The surface this binder covers combines strands rich in aromatic side chains, flanking helices and exposed loops, with charged residues around the edge. It belongs to a bacterial protein, the Activator of Hsp90 ATPase homologue 1/2-like C-terminal domain-containing protein. The binder is a 73-residue minibinder with three helices.

Target sequence: MSPVPDRIEKKVLLRAPLAKVWLAVSDARQFGTWFGVEFDGPFVAGARMKGRIVPTKVDPEVAASQEPYTGKPFDFMIDRIEPQRLFSFRWHPFAVDPNVDYSSEVPTLVTFELEEVEGGTHLTITESGFDKIPLERRAKAFTMNEGGWSAQAKLIEKYVTHGA

Starting binder sequence: DELEELRELVDELLDEAFDFLDEDSPYAISALIFAMLGYREAYLEINPGASDAEVRAAFDRKRRRAERRRRRR

Predicted starting complex, target first:
Amino acid sequence: MSPVPDRIEKKVLLRAPLAKVWLAVSDARQFGTWFGVEFDGPFVAGARMKGRIVPTKVDPEVAASQEPYTGKPFDFMIDRIEPQRLFSFRWHPFAVDPNVDYSSEVPTLVTFELEEVEGGTHLTITESGFDKIPLERRAKAFTMNEGGWSAQAKLIEKYVTHGA
Amino acid sequence: DELEELRELVDELLDEAFDFLDEDSPYAISALIFAMLGYREAYLEINPGASDAEVRAAFDRKRRRAERRRRRR
């Protein structure tokens, strides 16, 4: 029996300066612009950030898919903010069943790590802790979020390279 | 082959997400959005000639079908 990996990892070279990429992931308004959320306030380490779906501004086809859910709630728990190096938050992947109280589960940790390199900024997105999700949902959560982070990395790239 | 199996899996998971969707849950909405993005990625990898409109039409068809199923509950 092959276990589900406990971690997703996506690496991308962004052709943009470190400071620009940092604001794209750490500033709530900028994060929300590509991710598709309007947050109620700035990101604060340790805070539960709430907001609502507002379709992404960086890809019209993704925006069209999000449009039916405009105004619906979104939140996540900010973990760490280390300027120009690391931004992390916690949430519950593939938590779709209304009859389950997901708040009793151990959330996964999503981390954005930045490294200045020649030609731009290396961004590493990880999500870890899938091994603590109940087994019957673990593979589903991993599969959906692996695809989701691949797509989100492309939205980030569009945001930082075309938003000047 | 492996890509087609992945697309079929993501397709089934997207149906599950739409069928259970709790529009008042921030967890459910986030999961659905990621499912939609995953479906799009898998679809385009298998069908590199597909237009964005074709992918959107496939997605919208699933959404409408799931909405009808939920209303009958």
């Amino acid at each position: 029996m092959s276990p589900v990996p406990d971690r997703i990892e996506k690496k991308v070279l962004l052709r943009a300066p470190l400071a620009k990429v940092w604001l794209a992931v750490s500033d709530a308004r900028q994060f929300g612009t590509w991710f598709g959320v309007e947050f109620d306030g700035p990101f604060v380490a340790g805070a539960r950030m709430k907001g609502r779906i507002v379709p992404t501004k960086v890809d019209p086809e993704v925006a069209a898919s999000q449009e039916p859910y405009t105004g619906k709630p979104f939140d996540f728990m900010i973990d760490r903010i280390e300027p120009q190096r690391l931004f992390s938050f916690r949430w519950h992947p593939f938590a779709v069943d209304p009859n389950v109280d997901y708040s009793s589960e151990v959330p996964t940790l999503v981390t954005f790590e930045l490294e200045e390199v020649e030609g731009g900024t290396h961004l590493t997105i990880t999500e870890s802790g899938f091994d603590k999700i109940p087994l019957e949902r673990r593979a589903k959560a991993f599969t959906m979020n692996e695809g989701g982070w691949s797509a989100q990395a492309k939205l980030i790239e569009k945001y930082v390279t075309h938003g000047a | 082959d492996e890509l087609e199996e992945l697309r079929e899996l993501v397709d089934e998971l997207l149906d599950e997400a739409f069928d259970f969707l709790d529009e008042d849950s921030p967890y459910a909405i986030s999961a659905l959005i990621f499912a939609m993005l995953g479906y799009r990625e898998a679809y385009l990898e298998i069908n590199p000639g597909a237009s964005d409109a074709e992918v959107r039409a496939a997605f919208d068809r699933k959404r409408r079908r799931a909405e009808r199923r939920r209303r009958r509950r």

All structures and binding changes here are computed by a model, not measured. Each round makes one or two replacements in the incumbent, the best binder so far, and they carry forward only if the variant displaces it.

Round 1. Binder Phe34, on helix 2, lies against target Phe35, Trp91, Asn145, Gly148, Trp149 and Gln152, while binder Arg40 grazes target Asp59, Glu61 and Val62. With tyrosine in place of Phe34 and leucine in place of Arg40, is the binder better, worse or equivalent?

Result: Far worse, by prediction. The variant cannot be placed reliably on the target, so its contacts are unknown. Burying a hydroxyl among aromatic rings may be costly, but so may removing a positive charge near acidic residues.

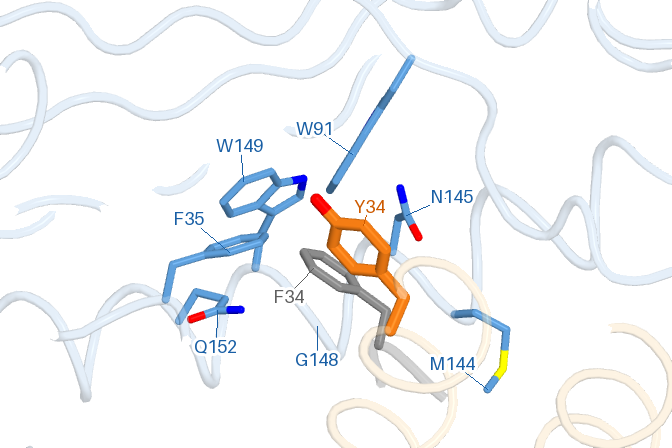
Tyrosine (orange) in place of Phe34 (gray), laid onto the earlier pose, with target residues (blue) including Phe35, Trp91 and Trp149. Throughout, dashed lines are the polar contacts of just the one model drawn; the text follows the consensus of the predictions, so the two can differ.

Round 2. On helix 2, binder Tyr27 contacts target His92, Ala95 and Tyr102, and binder Leu32 contacts target Tyr69. How do histidine in place of Tyr27 and tryptophan in place of Leu32 affect affinity?

Result: Predicted affinity decreases. Trp32 keeps the Tyr69 contact, but His27 only brushes the tyrosine's partners, and binder Glu23 loses its salt bridge to target Lys72. Either replacement could be responsible.

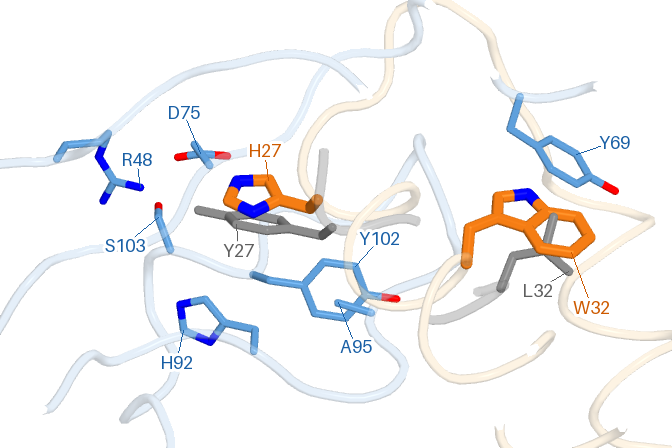
Histidine in place of Tyr27 and tryptophan in place of Leu32, with target Tyr69, His92, Ala95 and Tyr102.

Round 3. Say we put methionine in place of Phe34, in the pocket that includes target Phe35, Trp91 and Trp149. Gain, loss or no real change in binding?

Result: A predicted gain, and the variant becomes the incumbent. Met34 keeps the ring's partners except target Phe35, and binder Met36 now reaches target Gln66. A flexible, nonpolar chain probably fits this pocket more easily than a rigid ring.

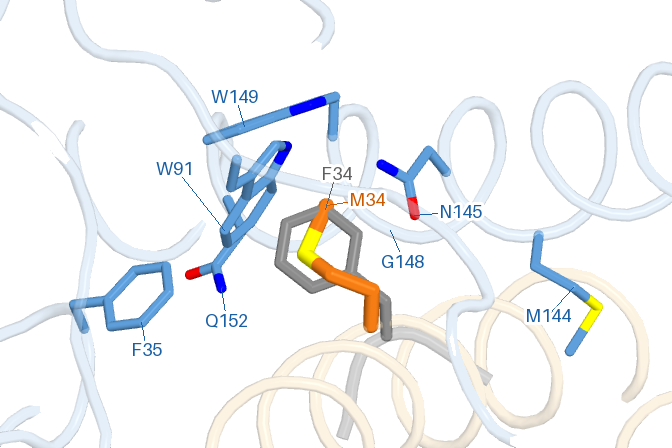
Methionine in place of Phe34, with target Phe35, Trp91, Trp149 and Gln152.

Round 4. In the loop after helix 1, binder Glu23 forms a salt bridge with target Lys72, and binder Ser25 grazes target Pro73. Suppose leucine were in place of Glu23 and arginine in place of Ser25. Would the binder be poorer?

Result: Yes, it is predicted to be poorer. Leu23 rests against target Tyr69 and Lys72, and Arg25 hydrogen-bonds to the backbone of target Pro98 and Val100. Binder Asp24 takes over the salt bridge, but binder Pro26 and Tyr27 lose target Pro73 and Ala95 respectively, suggesting that the start of helix 2 sits less well.

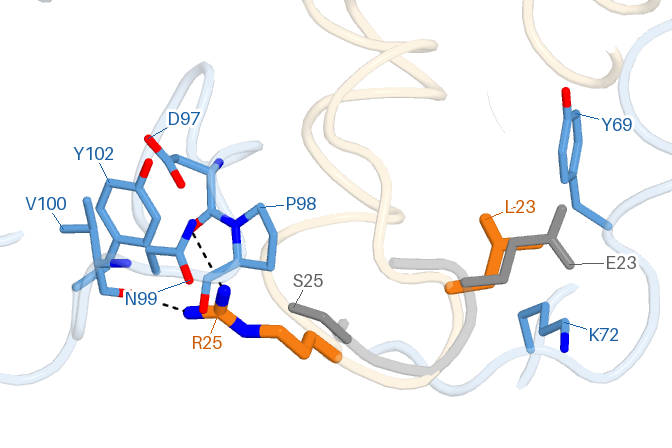
Leucine in place of Glu23 and arginine in place of Ser25, with target Tyr69, Lys72, Pro98 and Val100.

Round 5. Binder Arg68, on helix 3, has no lasting contact with the target. Does glutamate in place of Arg68 hold the target more firmly than the incumbent does?

Result: No, about as firmly in the model, so it is not kept. Glu68 also stays clear of the target, which probably explains why reversing the charge matters little.

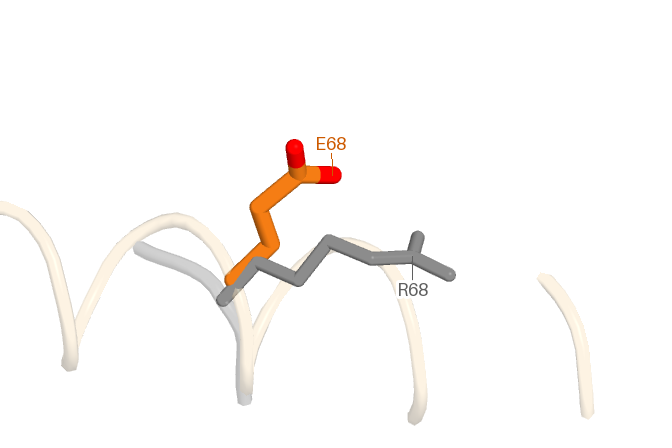
Glutamate in place of Arg68, with no target residue near enough to draw.

Round 6. Binder Asp52, on helix 3, touches target Glu61, another acidic residue. With proline in place of Asp52, is the binder better, worse or equivalent?

Result: Equivalent, by prediction, and the incumbent stays. Pro52 still touches Glu61, so the neighboring negative charges apparently cost little.

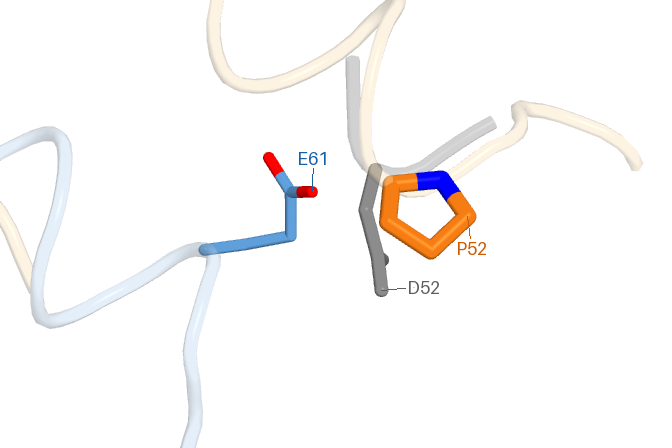
Proline in place of Asp52, beside target Glu61.

Round 7. Asp22, in the binder's loop, makes only glancing contact with target Pro98. What does isoleucine in place of Asp22 do to affinity?

Result: Computed affinity decreases sharply. Ile22 finds no steady partner, and binder Glu23 parts from target Lys72. Aspartate often stabilizes turns, so a branched, nonpolar residue may distort the loop.

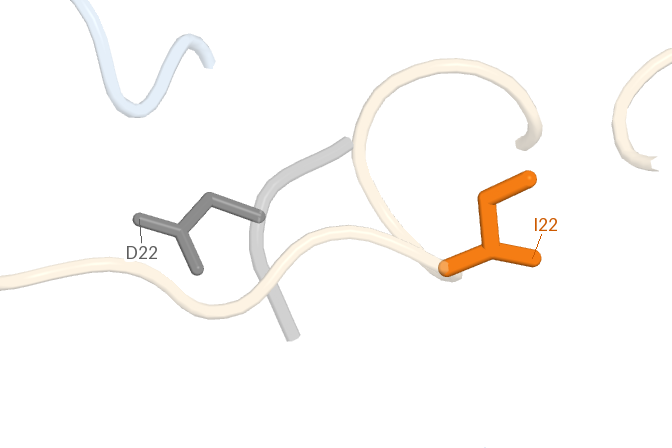
Isoleucine in place of Asp22, with the old binder laid onto the new pose and no target residue near enough to draw.

Round 8. Binder Asp24, in the loop, skims target Lys72 and Pro73, while binder Leu37, on helix 2, sits against target Val62, Ala151 and Gln152. Say we put valine in place of Asp24 and tyrosine in place of Leu37. Gain, loss or no real change?

Result: A large predicted loss. Tyr37 keeps the leucine's partners and adds others, including hydrogen bonds to target Gln66 and the backbone of target Phe35. However, Val24 makes no stable contact, and binder Glu23 loses its salt bridge. A disturbed loop or crowding by the ring could outweigh the additions.

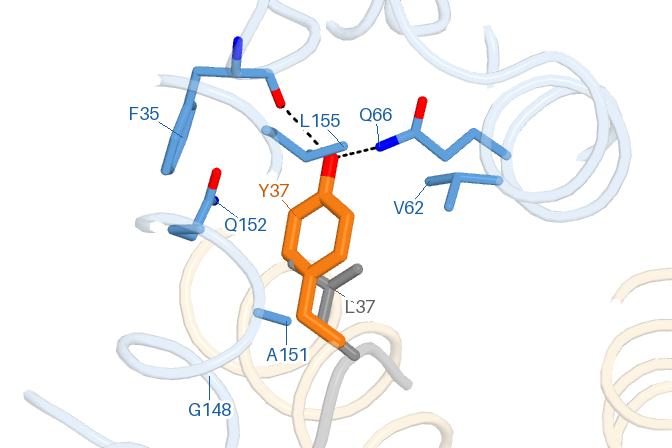
Tyrosine in place of Leu37, with target Phe35, Val62, Gln66 and Gln152.

Round 9. In the incumbent, Arg40 on helix 2 leans on target Val62. Suppose asparagine were in place of Arg40. Would the binder be poorer?

Result: Yes, poorer in the model. Asn40 merely brushes target Ser65. It probably lacks the reach to cover Val62, and it offers no charge to the acidic target residues nearby.

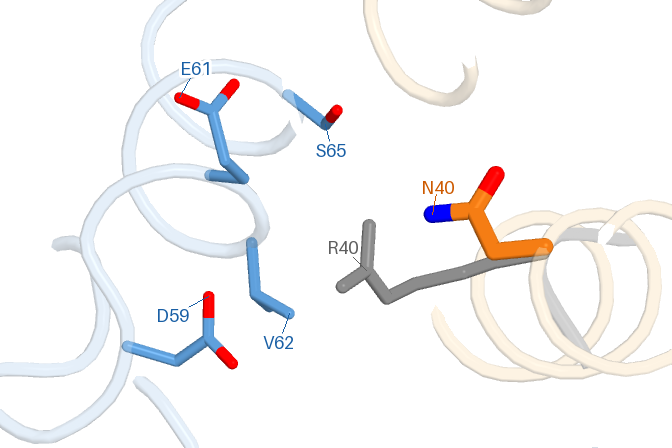
Asparagine in place of Arg40, with target Asp59, Glu61, Val62 and Ser65.

Round 10. Binder Glu23 pairs with target Lys72, and binder Gly38, on helix 2, lightly meets target Met144, Gly147 and Gly148. Do glycine in place of Glu23 and serine in place of Gly38 leave the target more firmly bound?

Result: No, predicted binding is about as firm, and neither is kept. Gly23 scarcely reaches Lys72, but binder Asp24 takes up the salt bridge, and Ser38 settles against Met144 and Gly147. Gains and losses may cancel.

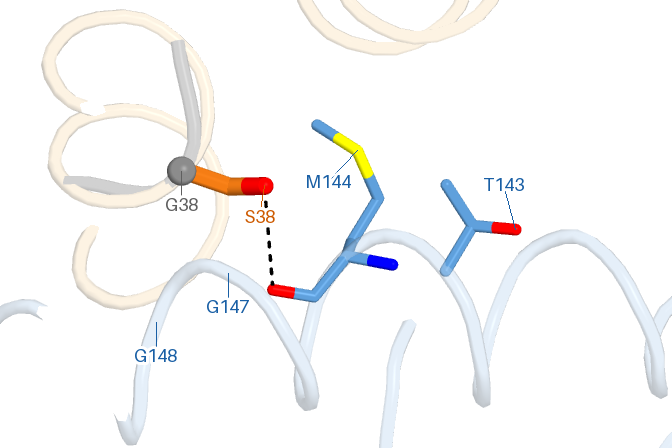
Serine in place of Gly38, with target Thr143, Met144, Gly147 and Gly148.

Round 11. Binder Tyr27 lies against target His92, Ala95 and Tyr102, and binder Asp52 against target Glu61. With aspartate in place of Tyr27 and proline in place of Asp52, is the binder better, worse or equivalent?

Result: Better, by prediction, and both join Met34 in the incumbent. Pro52 keeps its contact and makes little difference alone in round 6, which points to Asp27 or the combination. The contacts do not explain the gain: Asp27 retains only Ala95 and sits near the like charge of target Asp75.

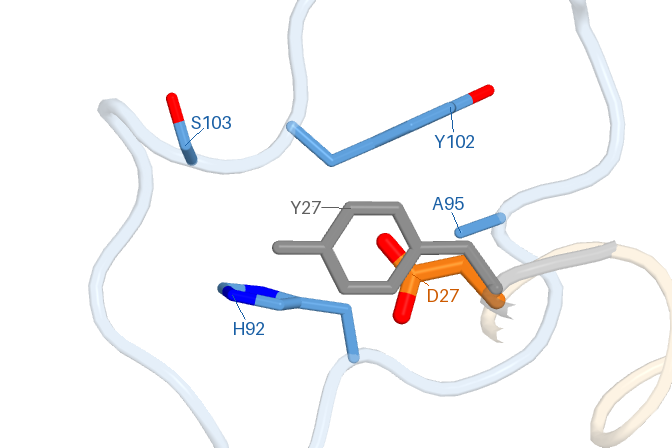
Aspartate in place of Tyr27, with target His92, Ala95 and Tyr102.

Round 12. Binder Leu9, on helix 1, touches target Thr143, and binder Met34 nestles among target Trp91, Asn145, Gly148 and Trp149. How do histidine in place of Leu9 and glutamine in place of Met34 affect affinity?

Result: Modelled affinity decreases. His9 keeps Thr143, while Gln34 hydrogen-bonds to target Gln152 but loses Trp149. That bond may not repay the cost of burying a polar amide, though His9 could also contribute.

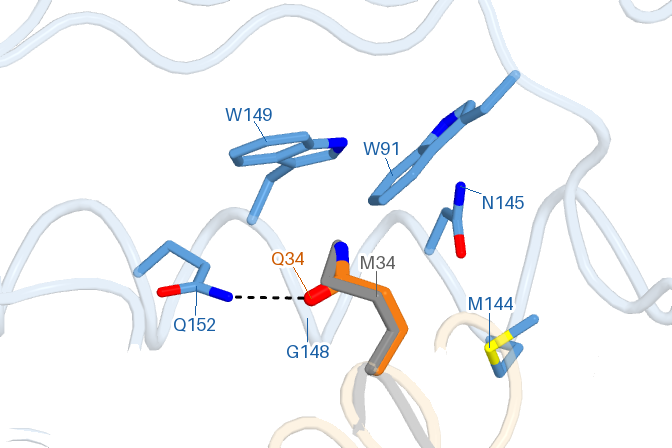
Glutamine in place of Met34, with target Trp91, Trp149 and Gln152.

Round 13. Binder Glu41, on helix 2, contacts target Ser150 and Ala151 and forms a salt bridge with target Lys154. Binder Arg63, on helix 3, touches target Pro68. Say we put tyrosine in place of Glu41 and isoleucine in place of Arg63. Gain, loss or no real change?

Result: A predicted loss. Tyr41 touches Ser150 and Lys154 without pairing charges, and Ile63 has no regular target contact. The missing salt bridge, the shorter reach or both may be the cause.

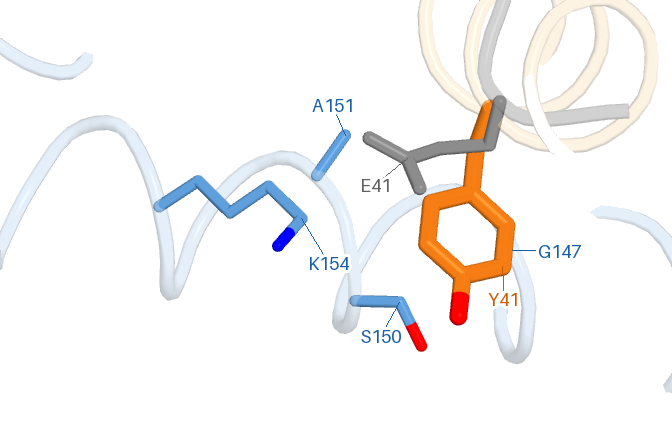
Tyrosine in place of Glu41, with target Ser150, Ala151 and Lys154.

Round 14. Binder Leu13, on helix 1, rests on target Phe94, Lys140, Thr143 and Met144. Suppose alanine were in place of Leu13. Would the binder be poorer?

Result: No, it is predicted to be better, and Ala13 enters the incumbent. It keeps those partners except Thr143. Binder Leu9 and Glu12 now reach target Lys140, and binder Glu16 shifts its packing from Lys140 to target Val96. The smaller side chain may let helix 1 settle closer.

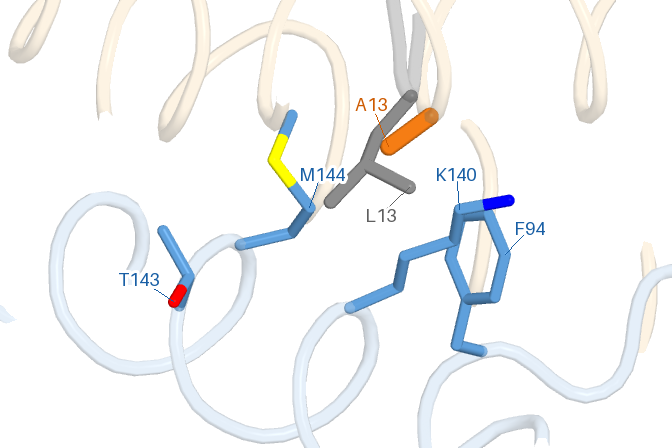
Alanine in place of Leu13, with target Phe94, Lys140, Thr143 and Met144.

Round 15. At the start of helix 2, binder Pro26 covers target Pro73, Phe74 and Asp75, and binder Asp27 touches target Ala95. Do aspartate in place of Pro26 and glutamate in place of Asp27 leave the target more firmly bound?

Result: No, less firmly in the model. Asp26 just grazes target Pro73, Glu27 just grazes target Pro98, and binder Glu23 loses its salt bridge. Losing proline's rigid fit against the strand is a plausible cause, though neither replacement is tested alone.

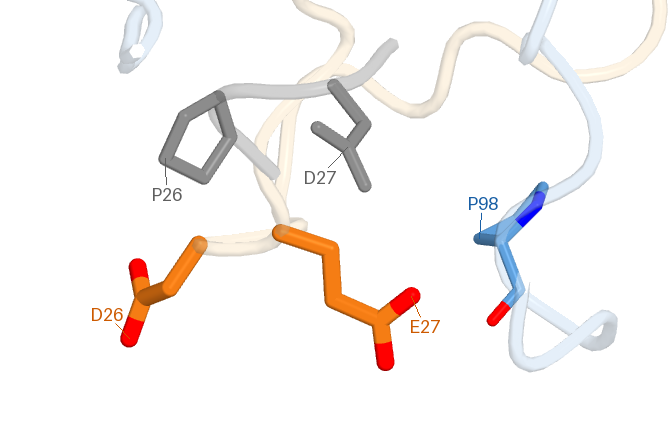
Aspartate in place of Pro26 and glutamate in place of Asp27, near target Pro98, with the old binder laid onto the new pose.

Round 16. Binder Phe20, on helix 1, lies along the target loop at Val96, Asp97 and Pro98. With tryptophan in place of Phe20, is the binder better, worse or equivalent?

Result: Equivalent, by prediction, so Phe20 stays. Trp20 contacts only Pro98, and its broader ring may make up for having fewer partners.

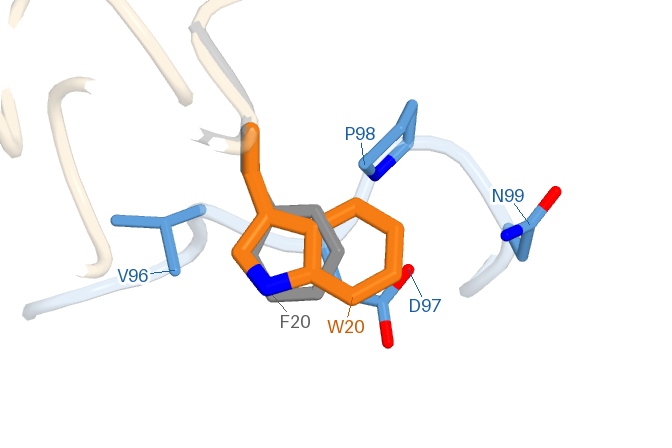
Tryptophan in place of Phe20, with target Val96, Asp97, Pro98 and Asn99.

Round 17. Binder Phe18, on helix 1, has only marginal contact with target Tyr69. What does alanine in place of Phe18 do to affinity?

Result: Predicted affinity decreases greatly. Ala18 has no steady target contact, and binder Ile33, Met36 and Arg56 lose their packing against target Ile53, Tyr69 and Glu61 respectively. Losses on both other helices suggest that the ring braces the binder's own fold.

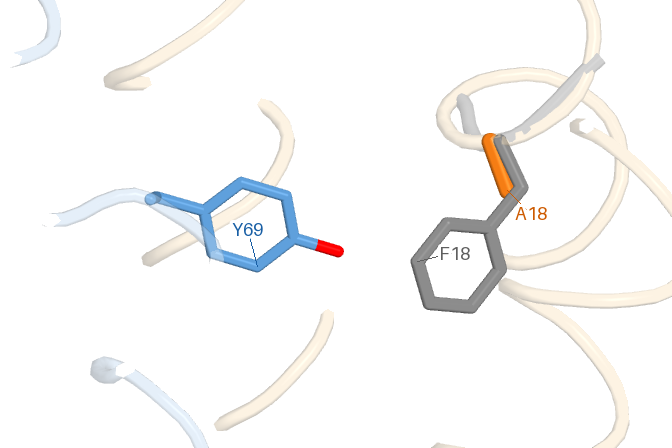
Alanine in place of Phe18, beside target Tyr69.

Round 18. Binder Leu9 touches target Lys140 and Thr143, and binder Asp22 skims target Pro98. Say we put tyrosine in place of Leu9 and glutamate in place of Asp22. Gain, loss or no real change?

Result: A computed loss. Tyr9 keeps both partners and Glu22 makes fuller contact with Pro98, so the contacts leave the decline unexplained.

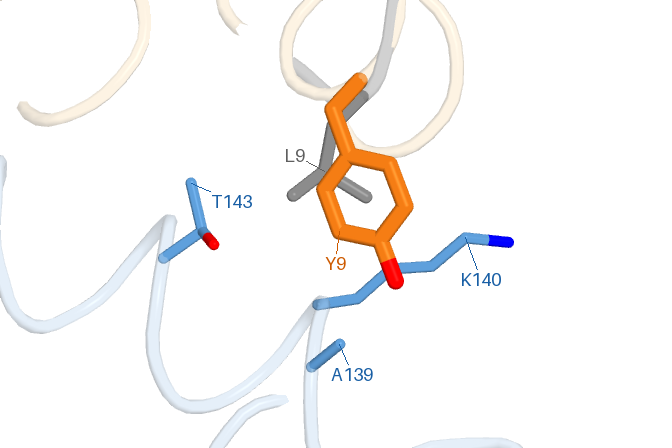
Tyrosine in place of Leu9, with target Ala139, Lys140 and Thr143.

Round 19. Binder Ile33, on helix 2, meets target Ile53. Does leucine in place of Ile33 leave the target more firmly bound?

Result: No, about as firmly by prediction, and Ile33 stays. Leu33 keeps the contact, and binder Arg63 picks up target Tyr69. The site seems to accept either of these similarly sized nonpolar chains.

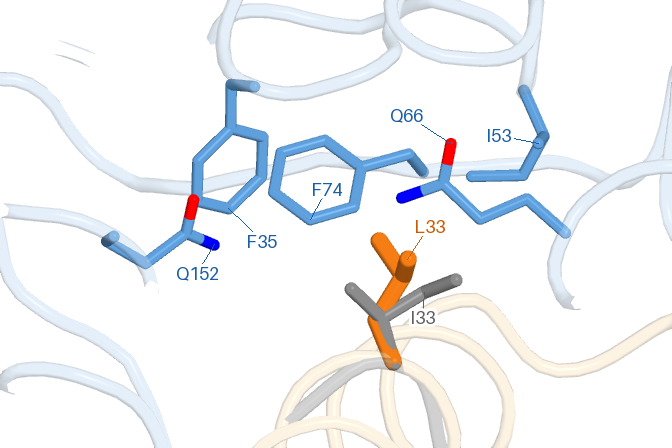
Leucine in place of Ile33, with target Phe35, Ile53 and Phe74.

The best design overall is the incumbent from round 14, with alanine in place of Leu13, aspartate in place of Tyr27, methionine in place of Phe34 and proline in place of Asp52. It is predicted to bind far better than the starting binder, and its interface is modelled with confidence.

Final binder sequence: DELEELRELVDEALDEAFDFLDEDSPDAISALIMAMLGYREAYLEINPGASPAEVRAAFDRKRRRAERRRRRR

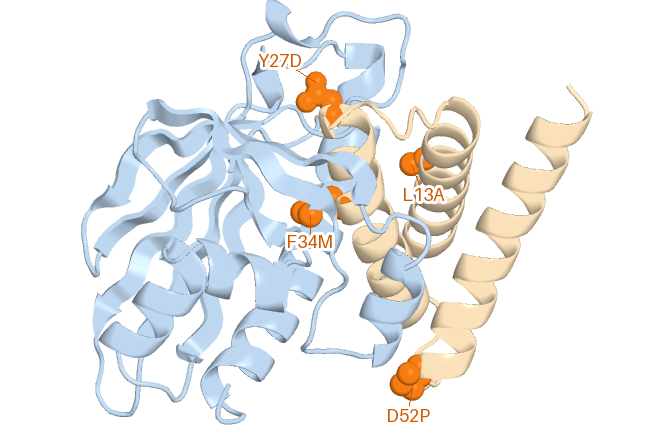
The final complex, with the target pale blue, the binder pale orange and the side chains that differ from the start as orange spheres.

Against this target, the predictions favor a largely nonpolar face on binder helix 2. Flexible methionine at 34 suits the pocket at target Trp91 and Trp149, isoleucine or leucine at 33 covers target Ile53, and Leu37 meets target Val62 and Ala151. Pro26 seats the start of the helix, with aspartate preferred to tyrosine at 27, at least alongside Pro52. On helix 1, they favor small alanine at 13 and accept either aromatic residue tried at 20.

Around the edge, the favored design pairs binder Glu16, Glu23 and Glu41 with target Lys140, Lys72 and Lys154 respectively, and binder Arg56 with target Glu61, while a long arginine at 40 reaches target Val62.

The predictions argue against trimming binder Phe18 to alanine or making Asp22 nonpolar, although both hardly meet the target, and against shortening Arg40 to asparagine. Polar groups at 34, tyrosine at 37 and removal of Pro26 or Glu41 also look unfavorable, with less certainty because each is tried only alongside another replacement.